# Mutating a nanobody against a Thiolapillus protein

The target is a peptidoglycan-binding domain-containing protein from Thiolapillus sp., and the sequence used here may be just one domain of it. Its binding site combines a helical surface, a strand near the C-terminus and neighboring loops.

Target sequence: MVRGPCPDNPLAIIQTMLRLLGYDIEGATGRLDSKTLAAIESYQRKHNIPPGKLSRQALLEHIFQYVRSNNFILTEKQ

Starting nanobody: QVQLQESGGGLVQAGGSLRLSCAASGSLSDANEVGWYRQAPGKQREFVAISIERFIIYAGSVKGRFTISRDNAKNTVYLQMNSLEPEDTAVYYCNVNIRGREYWGQGTQVTVSA

In silico complex, binder last:
Amino acid sequence: MVRGPCPDNPLAIIQTMLRLLGYDIEGATGRLDSKTLAAIESYQRKHNIPPGKLSRQALLEHIFQYVRSNNFILTEKQ
Amino acid sequence: QVQLQESGGGLVQAGGSLRLSCAASGSLSDANEVGWYRQAPGKQREFVAISIERFIIYAGSVKGRFTISRDNAKNTVYLQMNSLEPEDTAVYYCNVNIRGREYWGQGTQVTVSA
Repeated sequence: MVRGPCPDNPLAIIQTMLRLLGYDIEGATGRLDSKTLAAIESYQRKHNIPPGKLSRQALLEHIFQYVRSNNFILTEKQ
Repeated sequence: QVQLQESGGGLVQAGGSLRLSCAASGSLSDANEVGWYRQAPGKQREFVAISIERFIIYAGSVKGRFTISRDNAKNTVYLQMNSLEPEDTAVYYCNVNIRGREYWGQGTQVTVSA
């Protein structure tokens, strides 16, 4: 049985969503550069998330929920 | 170096439709993100629609009215705009990210009259 579609790079998606929320990120590179790290840390502070508490995938899910509450519509491609 | 050129803008009455095109001078096959932004007079540029990896994200203000798509064979990104409102009046810019580099078009004017 071939497994379903592989997950995308969650960091690239995180970068795009944080940039949409106004964080200073250069682009959806998929690489953890210093600006991306600073943005993640700032997001976690704003949302009272202790560093290291969330996996990268759980962080992505948290940001998804927040983006949806900020007047964005998020859908998954088929 | 990729160049982007938008087209398809113009003047349309409220309730009408337009389809914007963004032609890329190079391949979009490696683009992990394509998107549309707009800037109205006296306002900051705002996000409209982005296709990133497996997700599509729209601004809530265009909910159900706009659809982003792309055709890699034609190296073109599209924005289908339906049920247009005067508040959609703006210069629309396409944006792509290819292998970590961001490219912007020059913009196309959309004007929606009452």

Every structure and outcome here reflects how a structure prediction model sees the interface, and none is a laboratory measurement.

Numbering runs sequentially along each chain, without an antibody numbering scheme. Mutations are always in the binder, whose variable loops are CDR1, CDR2 and CDR3. Each mutant is made from the running best and compared with it.

## The CDR2 strand and loop

What happens on changing tyrosine 58 to phenylalanine?

Prediction: The mutation is harmless, and the starting design stays the running best. Either residue at this CDR2 position forms a backbone-to-backbone hydrogen bond with target Ile73, so the hydroxyl appears dispensable.

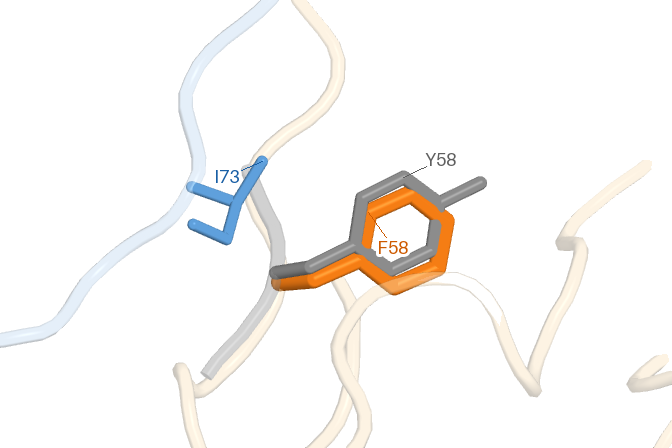
Tyrosine 58 to phenylalanine beside target Ile73, with the old side chain gray, the new one orange and target residues blue. Dashes in these pictures mark polar contacts in a single prediction; the text follows the consensus of the predictions, so the two can differ.

What about tyrosine 58 to glutamate?

Prediction: The modelled interaction gets stronger, and Glu58 is carried forward. The backbone bond to target Ile73 persists and nothing new forms, so the contacts leave the gain unexplained.

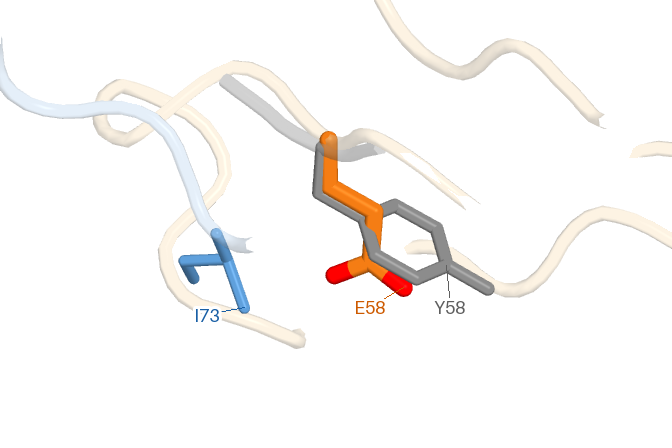
Tyrosine 58 to glutamate, with target Ile73.

How does arginine 54 to serine fare?

Prediction: This mutant ranks better and becomes the running best. In CDR2, Arg54 forms salt bridges with target Asp8 and Glu76. Serine gives these up but hydrogen-bonds to Asp8 through its side chain and backbone, keeping the backbone bond to target Lys77.

Binder Ile52 also gains contact with target Ala12, and binder Glu53 bonds to the backbone of target Asn9. A small hydroxyl-bearing residue may let the loop settle more closely.

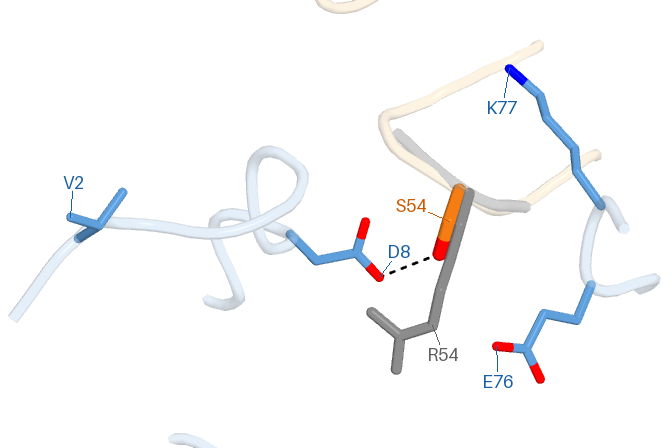
Arginine 54 to serine, with target Asp8, Glu76 and Lys77.

## CDR3 and CDR2

What does glycine 100 to glutamine do?

Prediction: The mutant is expected to be a much weaker binder. In CDR3, Gly100 grazes target Thr29, while glutamine brushes more of the target without gripping it. Despite some new contacts elsewhere, binder Asn32 loses its hydrogen bond to the backbone of target Ala28, and binder Ile50 leaves target Leu20. The added side chain may shift the whole nanobody.

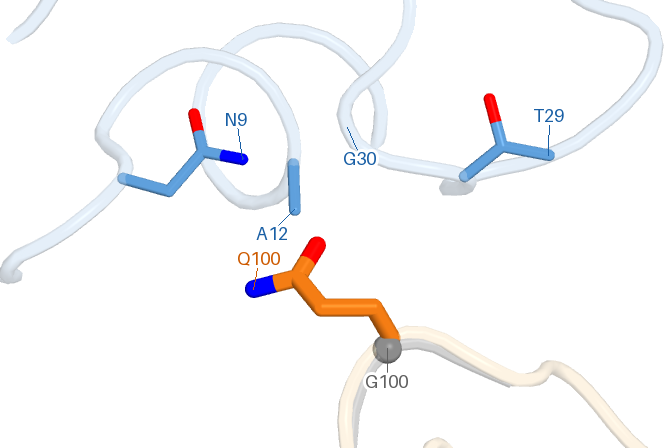
Glycine 100 to glutamine near target Asn9, Ala12, Thr29 and Gly30, with the old binder laid onto the new pose.

What follows from glutamate 58 to tryptophan?

Prediction: It ranks far worse. Tryptophan keeps the backbone bond to target Ile73 and also rests against that residue, but the binder's recent contacts with target Ala12 and Asn9 disappear. Extra packing here does not guarantee a better interface.

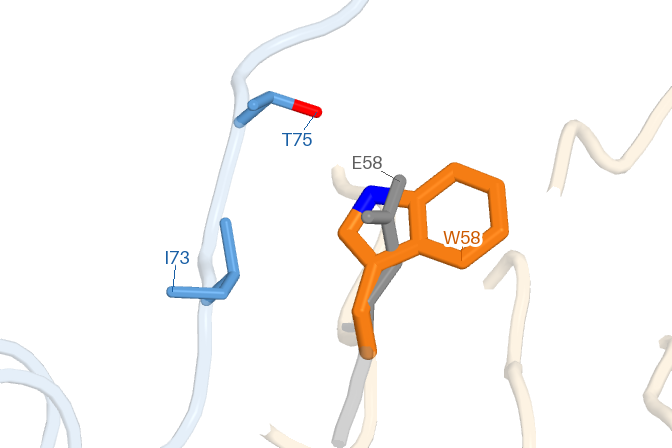
Glutamate 58 to tryptophan, with target Ile73 and Thr75.

What if isoleucine 52 to valine, serine 54 to threonine and glycine 100 to histidine come together?

Prediction: The combination is very harmful. Ile52 in CDR2 lies against target Ala12, Ile13 and Thr16, whereas the shorter valine only just reaches Ile13. Thr54 loses the hydrogen bonds to target Asp8. His100 gains packing and a hydrogen bond at target Thr29, but binder Asn32 releases target Ala28. This mutant alone cannot apportion the blame.

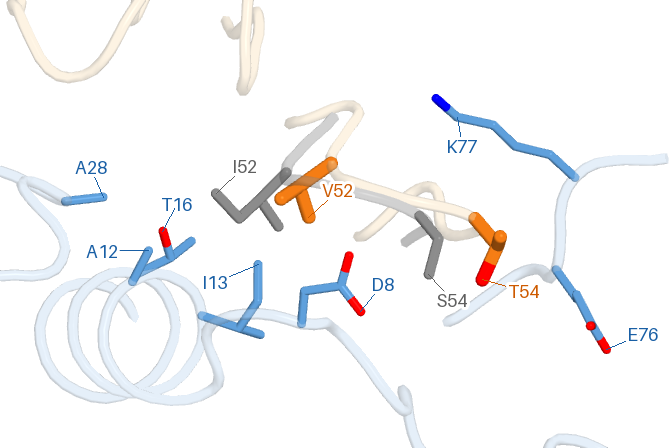
Serine 54 to threonine and isoleucine 52 to valine, with target Asp8, Ala12, Ile13, Thr16 and Lys77.

And serine 54 to aspartate with isoleucine 56 to leucine and asparagine 97 to leucine?

Prediction: The modelled interaction gets much weaker. Asp54 loses the bonds to target Asp8, plausibly because like charges repel. Leu56 preserves isoleucine's contacts with target Thr75 and Lys77. In CDR3, Leu97 turns a glancing contact with target Ala28 into packing, while binder Asn32 loses its bond there. The separate effects remain unknown.

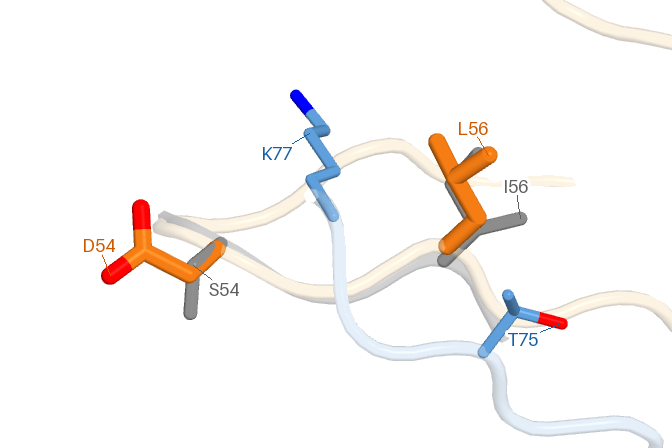
Serine 54 to aspartate and isoleucine 56 to leucine near target Thr75 and Lys77, with the old binder laid onto the new pose.

## CDR2 between the Asp8 loop and the target strand

What does serine 54 to threonine do by itself?

Prediction: It weakens modelled binding sharply. Threonine keeps the backbone bond to target Lys77, but the bonds to target Asp8 vanish, as does binder Glu53's packing there. Its extra methyl group may prevent the fit serine achieves. This mutation could by itself account for the earlier triple mutant containing it ranking so poorly.

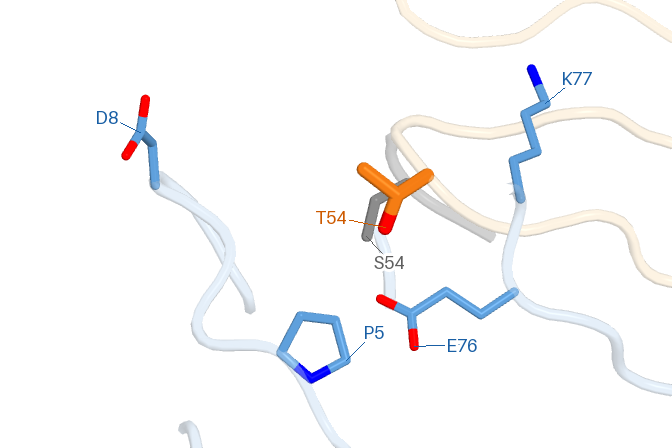
Serine 54 to threonine, with target Pro5, Asp8, Glu76 and Lys77.

How about isoleucine 56 to glutamine?

Prediction: This mutant ranks far worse. Like isoleucine, glutamine pairs its backbone with target Thr75 and lies against target Lys77, though binder Glu53 loses its bond to target Asn9. The contacts explain little, but a nonpolar side chain may better suit lysine's hydrocarbon stem.

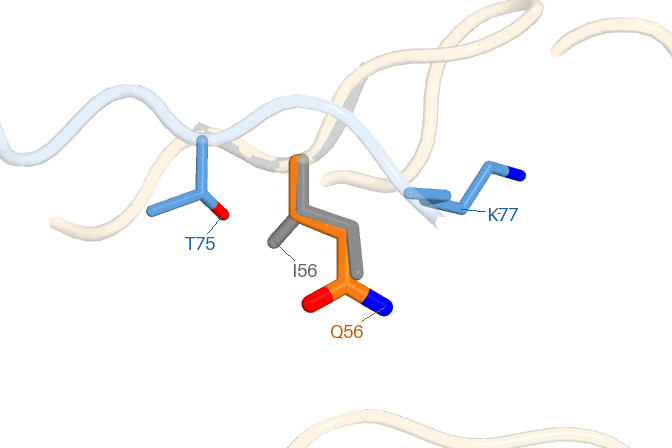
Isoleucine 56 to glutamine, with target Thr75 and Lys77.

What is the effect of glutamate 53 to alanine?

Prediction: The mutation is very harmful. Glu53 sits near the like-charged target Asp8, but it also nestles against target Asp8, Asn9 and Ile13 and bonds to the Asn9 backbone. Alanine retains only the backbone bond to target Lys77, and binder Ser54 loses its hold on Asp8. Glutamate's contacts seem to outweigh any repulsion.

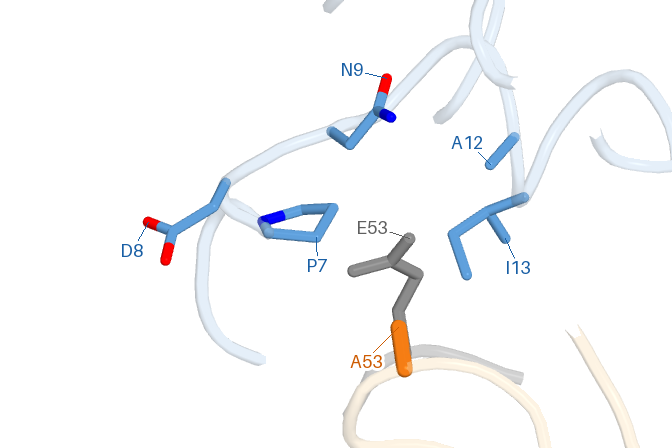
Glutamate 53 to alanine, with target Asp8, Asn9, Ala12 and Ile13.

Where does glutamate 58 to threonine lead?

Prediction: A much weaker binder is expected. The backbone bond to target Ile73 survives, as with every residue tried here, so the contacts do not explain the preference for glutamate.

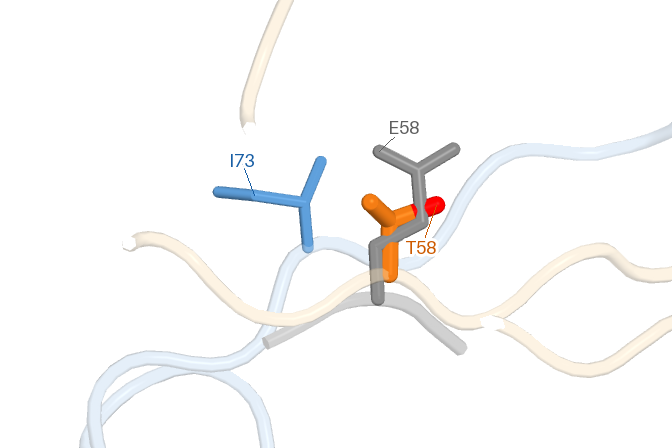
Glutamate 58 to threonine, with target Ile73.

What comes of phenylalanine 55 to tyrosine?

Prediction: The mutation is helpful and joins the running best. Both CDR2 rings sit against target Ile13, Phe64, Leu74 and Glu76. A hydroxyl might suit the polar rim of this greasy patch, but no new bond confirms that.

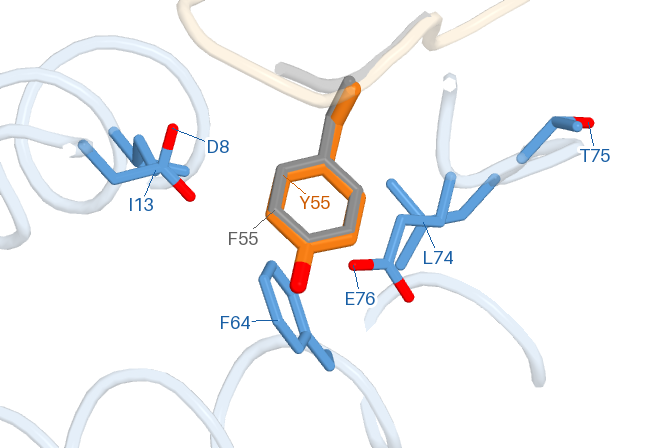
Phenylalanine 55 to tyrosine, with target Ile13, Phe64, Leu74 and Glu76.

With Tyr55 in place, what about serine 54 to arginine?

Prediction: The reversion ranks worse. Salt bridges to target Asp8 and Glu76 return, replacing serine's hydrogen bonds to Asp8. Again, close fit seems to count for more than complementary charge.

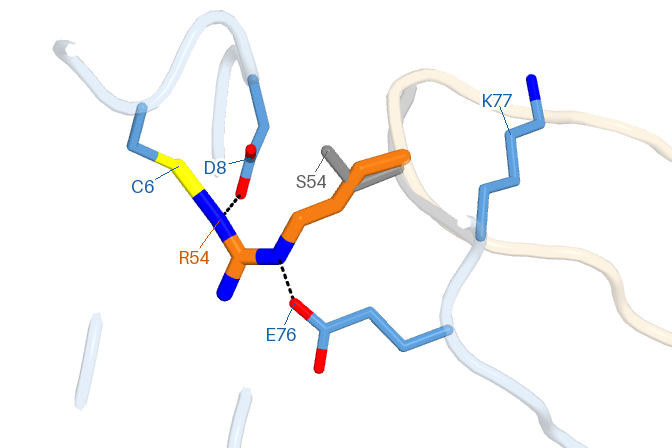
Serine 54 to arginine, with target Asp8, Glu76 and Lys77.

## The helix face and target strand

How do aspartate 30 to serine, isoleucine 50 to leucine and isoleucine 57 to valine fare together?

Prediction: The modelled interaction gets stronger, and all three enter the running best. Position 30 in CDR1 has no lasting target contact before or after. In CDR2, Leu50 keeps isoleucine's contact with target Leu20 and adds Thr16. Val57 stays against target Leu20 and Phe72 while exchanging Leu74 for Met17. The nonpolar surfaces may fit better, but no single mutation can be credited.

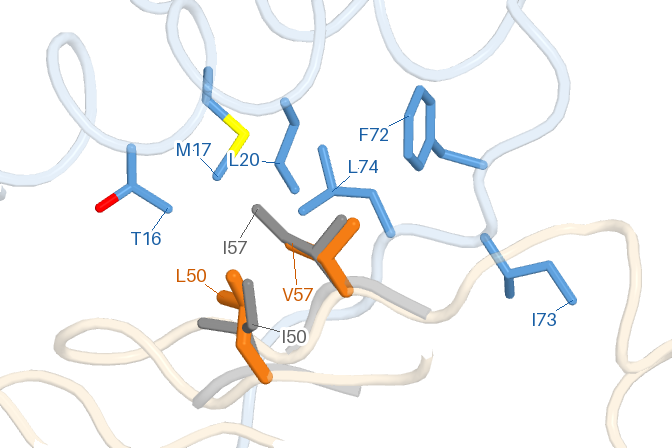
Isoleucine 57 to valine and isoleucine 50 to leucine, with target Thr16, Met17, Leu20, Phe72 and Leu74.

What happens with serine 51 to isoleucine?

Prediction: The mutation is harmless but is not kept. Serine's hydrogen bond from CDR2 to target Lys77 becomes a faint contact, and binder Glu53 also loses its bond to Lys77. Binder Lys63 gains packing against target Ile73, which may compensate.

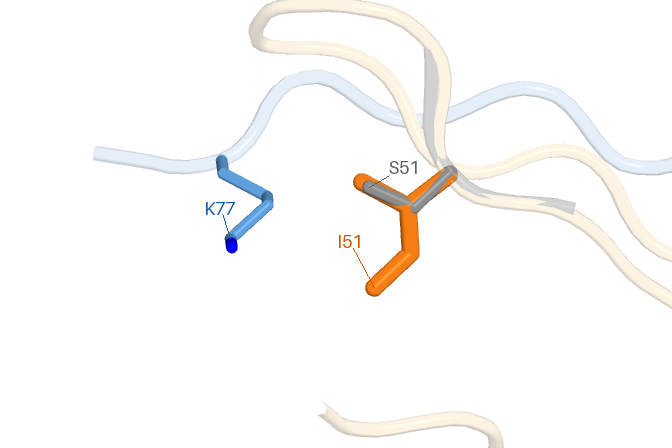
Serine 51 to isoleucine, with target Lys77.

What about tyrosine 55 to arginine?

Prediction: This is expected to be a weaker binder. Arginine forms salt bridges with target Asp8 and Glu76 and still touches target Ile13 and Phe64, but loses Leu74. An aromatic ring probably suits this largely nonpolar patch better.

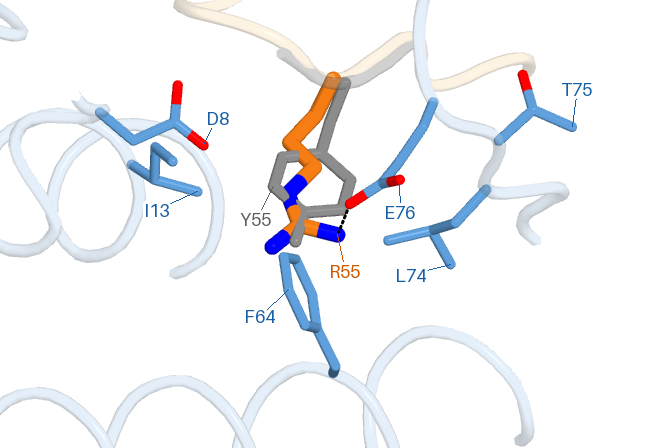
Tyrosine 55 to arginine, with target Asp8, Ile13, Phe64, Leu74 and Glu76.

## CDR3 and CDR1 near the target's Ala28 loop

How does glycine 100 to tyrosine turn out?

Prediction: It ranks worse. The ring makes fuller contact with target Thr29, but binder Glu33 loses a salt bridge to target Arg19, and binder Glu53 leaves target Asp8. As with glutamine, added bulk here seems to disturb other contacts.

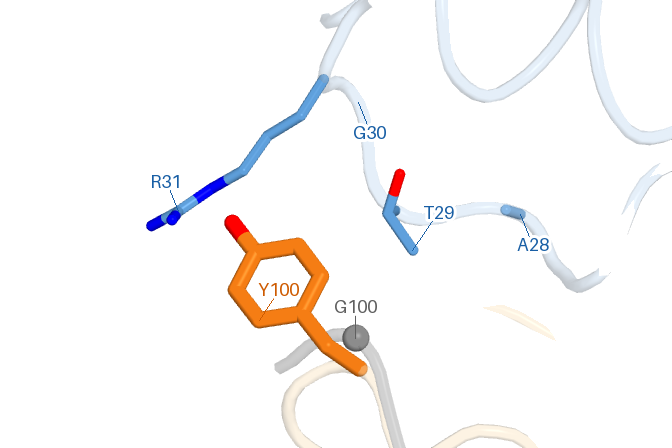
Glycine 100 to tyrosine, with target Ala28, Thr29, Gly30 and Arg31.

What if glutamate 33 to phenylalanine joins alanine 59 to leucine and glycine 100 to leucine?

Prediction: The set is very harmful. Glu33 in CDR1 hydrogen-bonds to target Thr16 and pairs with target Arg19, while phenylalanine merely skims them. Position 59 in CDR2 remains marginal to target Asn71 and Phe72. Leu100 meets target Thr29, but binder Asn32 and Leu50 lose their contacts. The loss fits the other position 100 mutants, though the cause is not isolated.

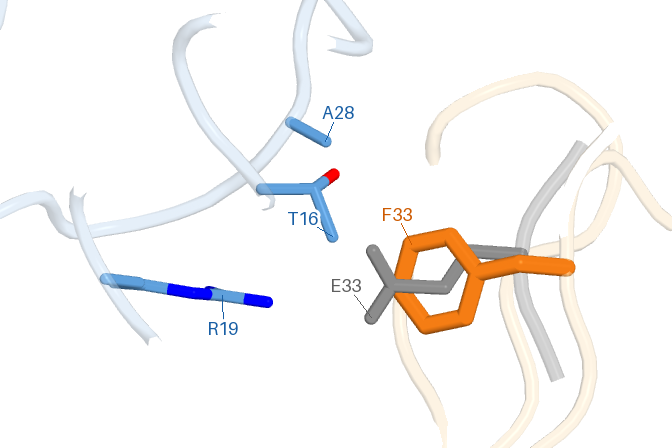
Glutamate 33 to phenylalanine, with target Thr16, Arg19 and Ala28.

And glutamate 33 to leucine alone?

Prediction: It ranks about the same, so Glu33 stays. Leucine trades the hydrogen bond and salt bridge for packing against target Thr16, suggesting that charge is optional here.

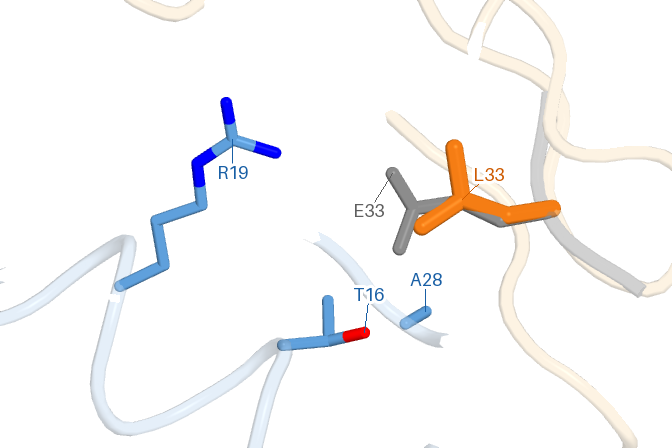
Glutamate 33 to leucine, with target Thr16, Arg19 and Ala28.

## The whole interface

The overall best design carries Ser30, Leu50, Ser54, Tyr55, Val57 and Glu58. It ranks far better than the start, and its interface is predicted with confidence.

Final sequence: QVQLQESGGGLVQAGGSLRLSCAASGSLSSANEVGWYRQAPGKQREFVALSIESYIVEAGSVKGRFTISRDNAKNTVYLQMNSLEPEDTAVYYCNVNIRGREYWGQGTQVTVSA

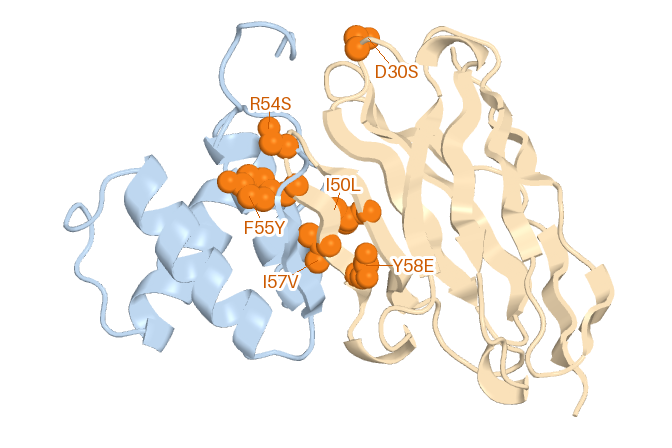
The final complex, with the target pale blue, the binder pale orange and side chains that differ from the start as orange spheres.

The predictions favor a binder led by CDR2, with the backbones of positions 54, 56, 58 and 60 bonded to target Lys77, Thr75, Ile73 and Asn71. Nonpolar binder residues Phe47, Leu50, Ile52 and Val57 cover the target's helix face and Phe72. An aromatic ring, preferably tyrosine, suits position 55 against target Ile13, Phe64 and Leu74.

Near target Asp8, the models favor glutamate at binder position 53 and serine at 54. They prefer isoleucine to glutamine at 56 and, for unclear reasons, glutamate at 58, while positions 33 and 51 each tolerate a nonpolar substitute. They disfavor arginine at 54 or 55 despite its salt bridges, threonine at 54, tryptophan or threonine at 58, and bulk in place of Gly100.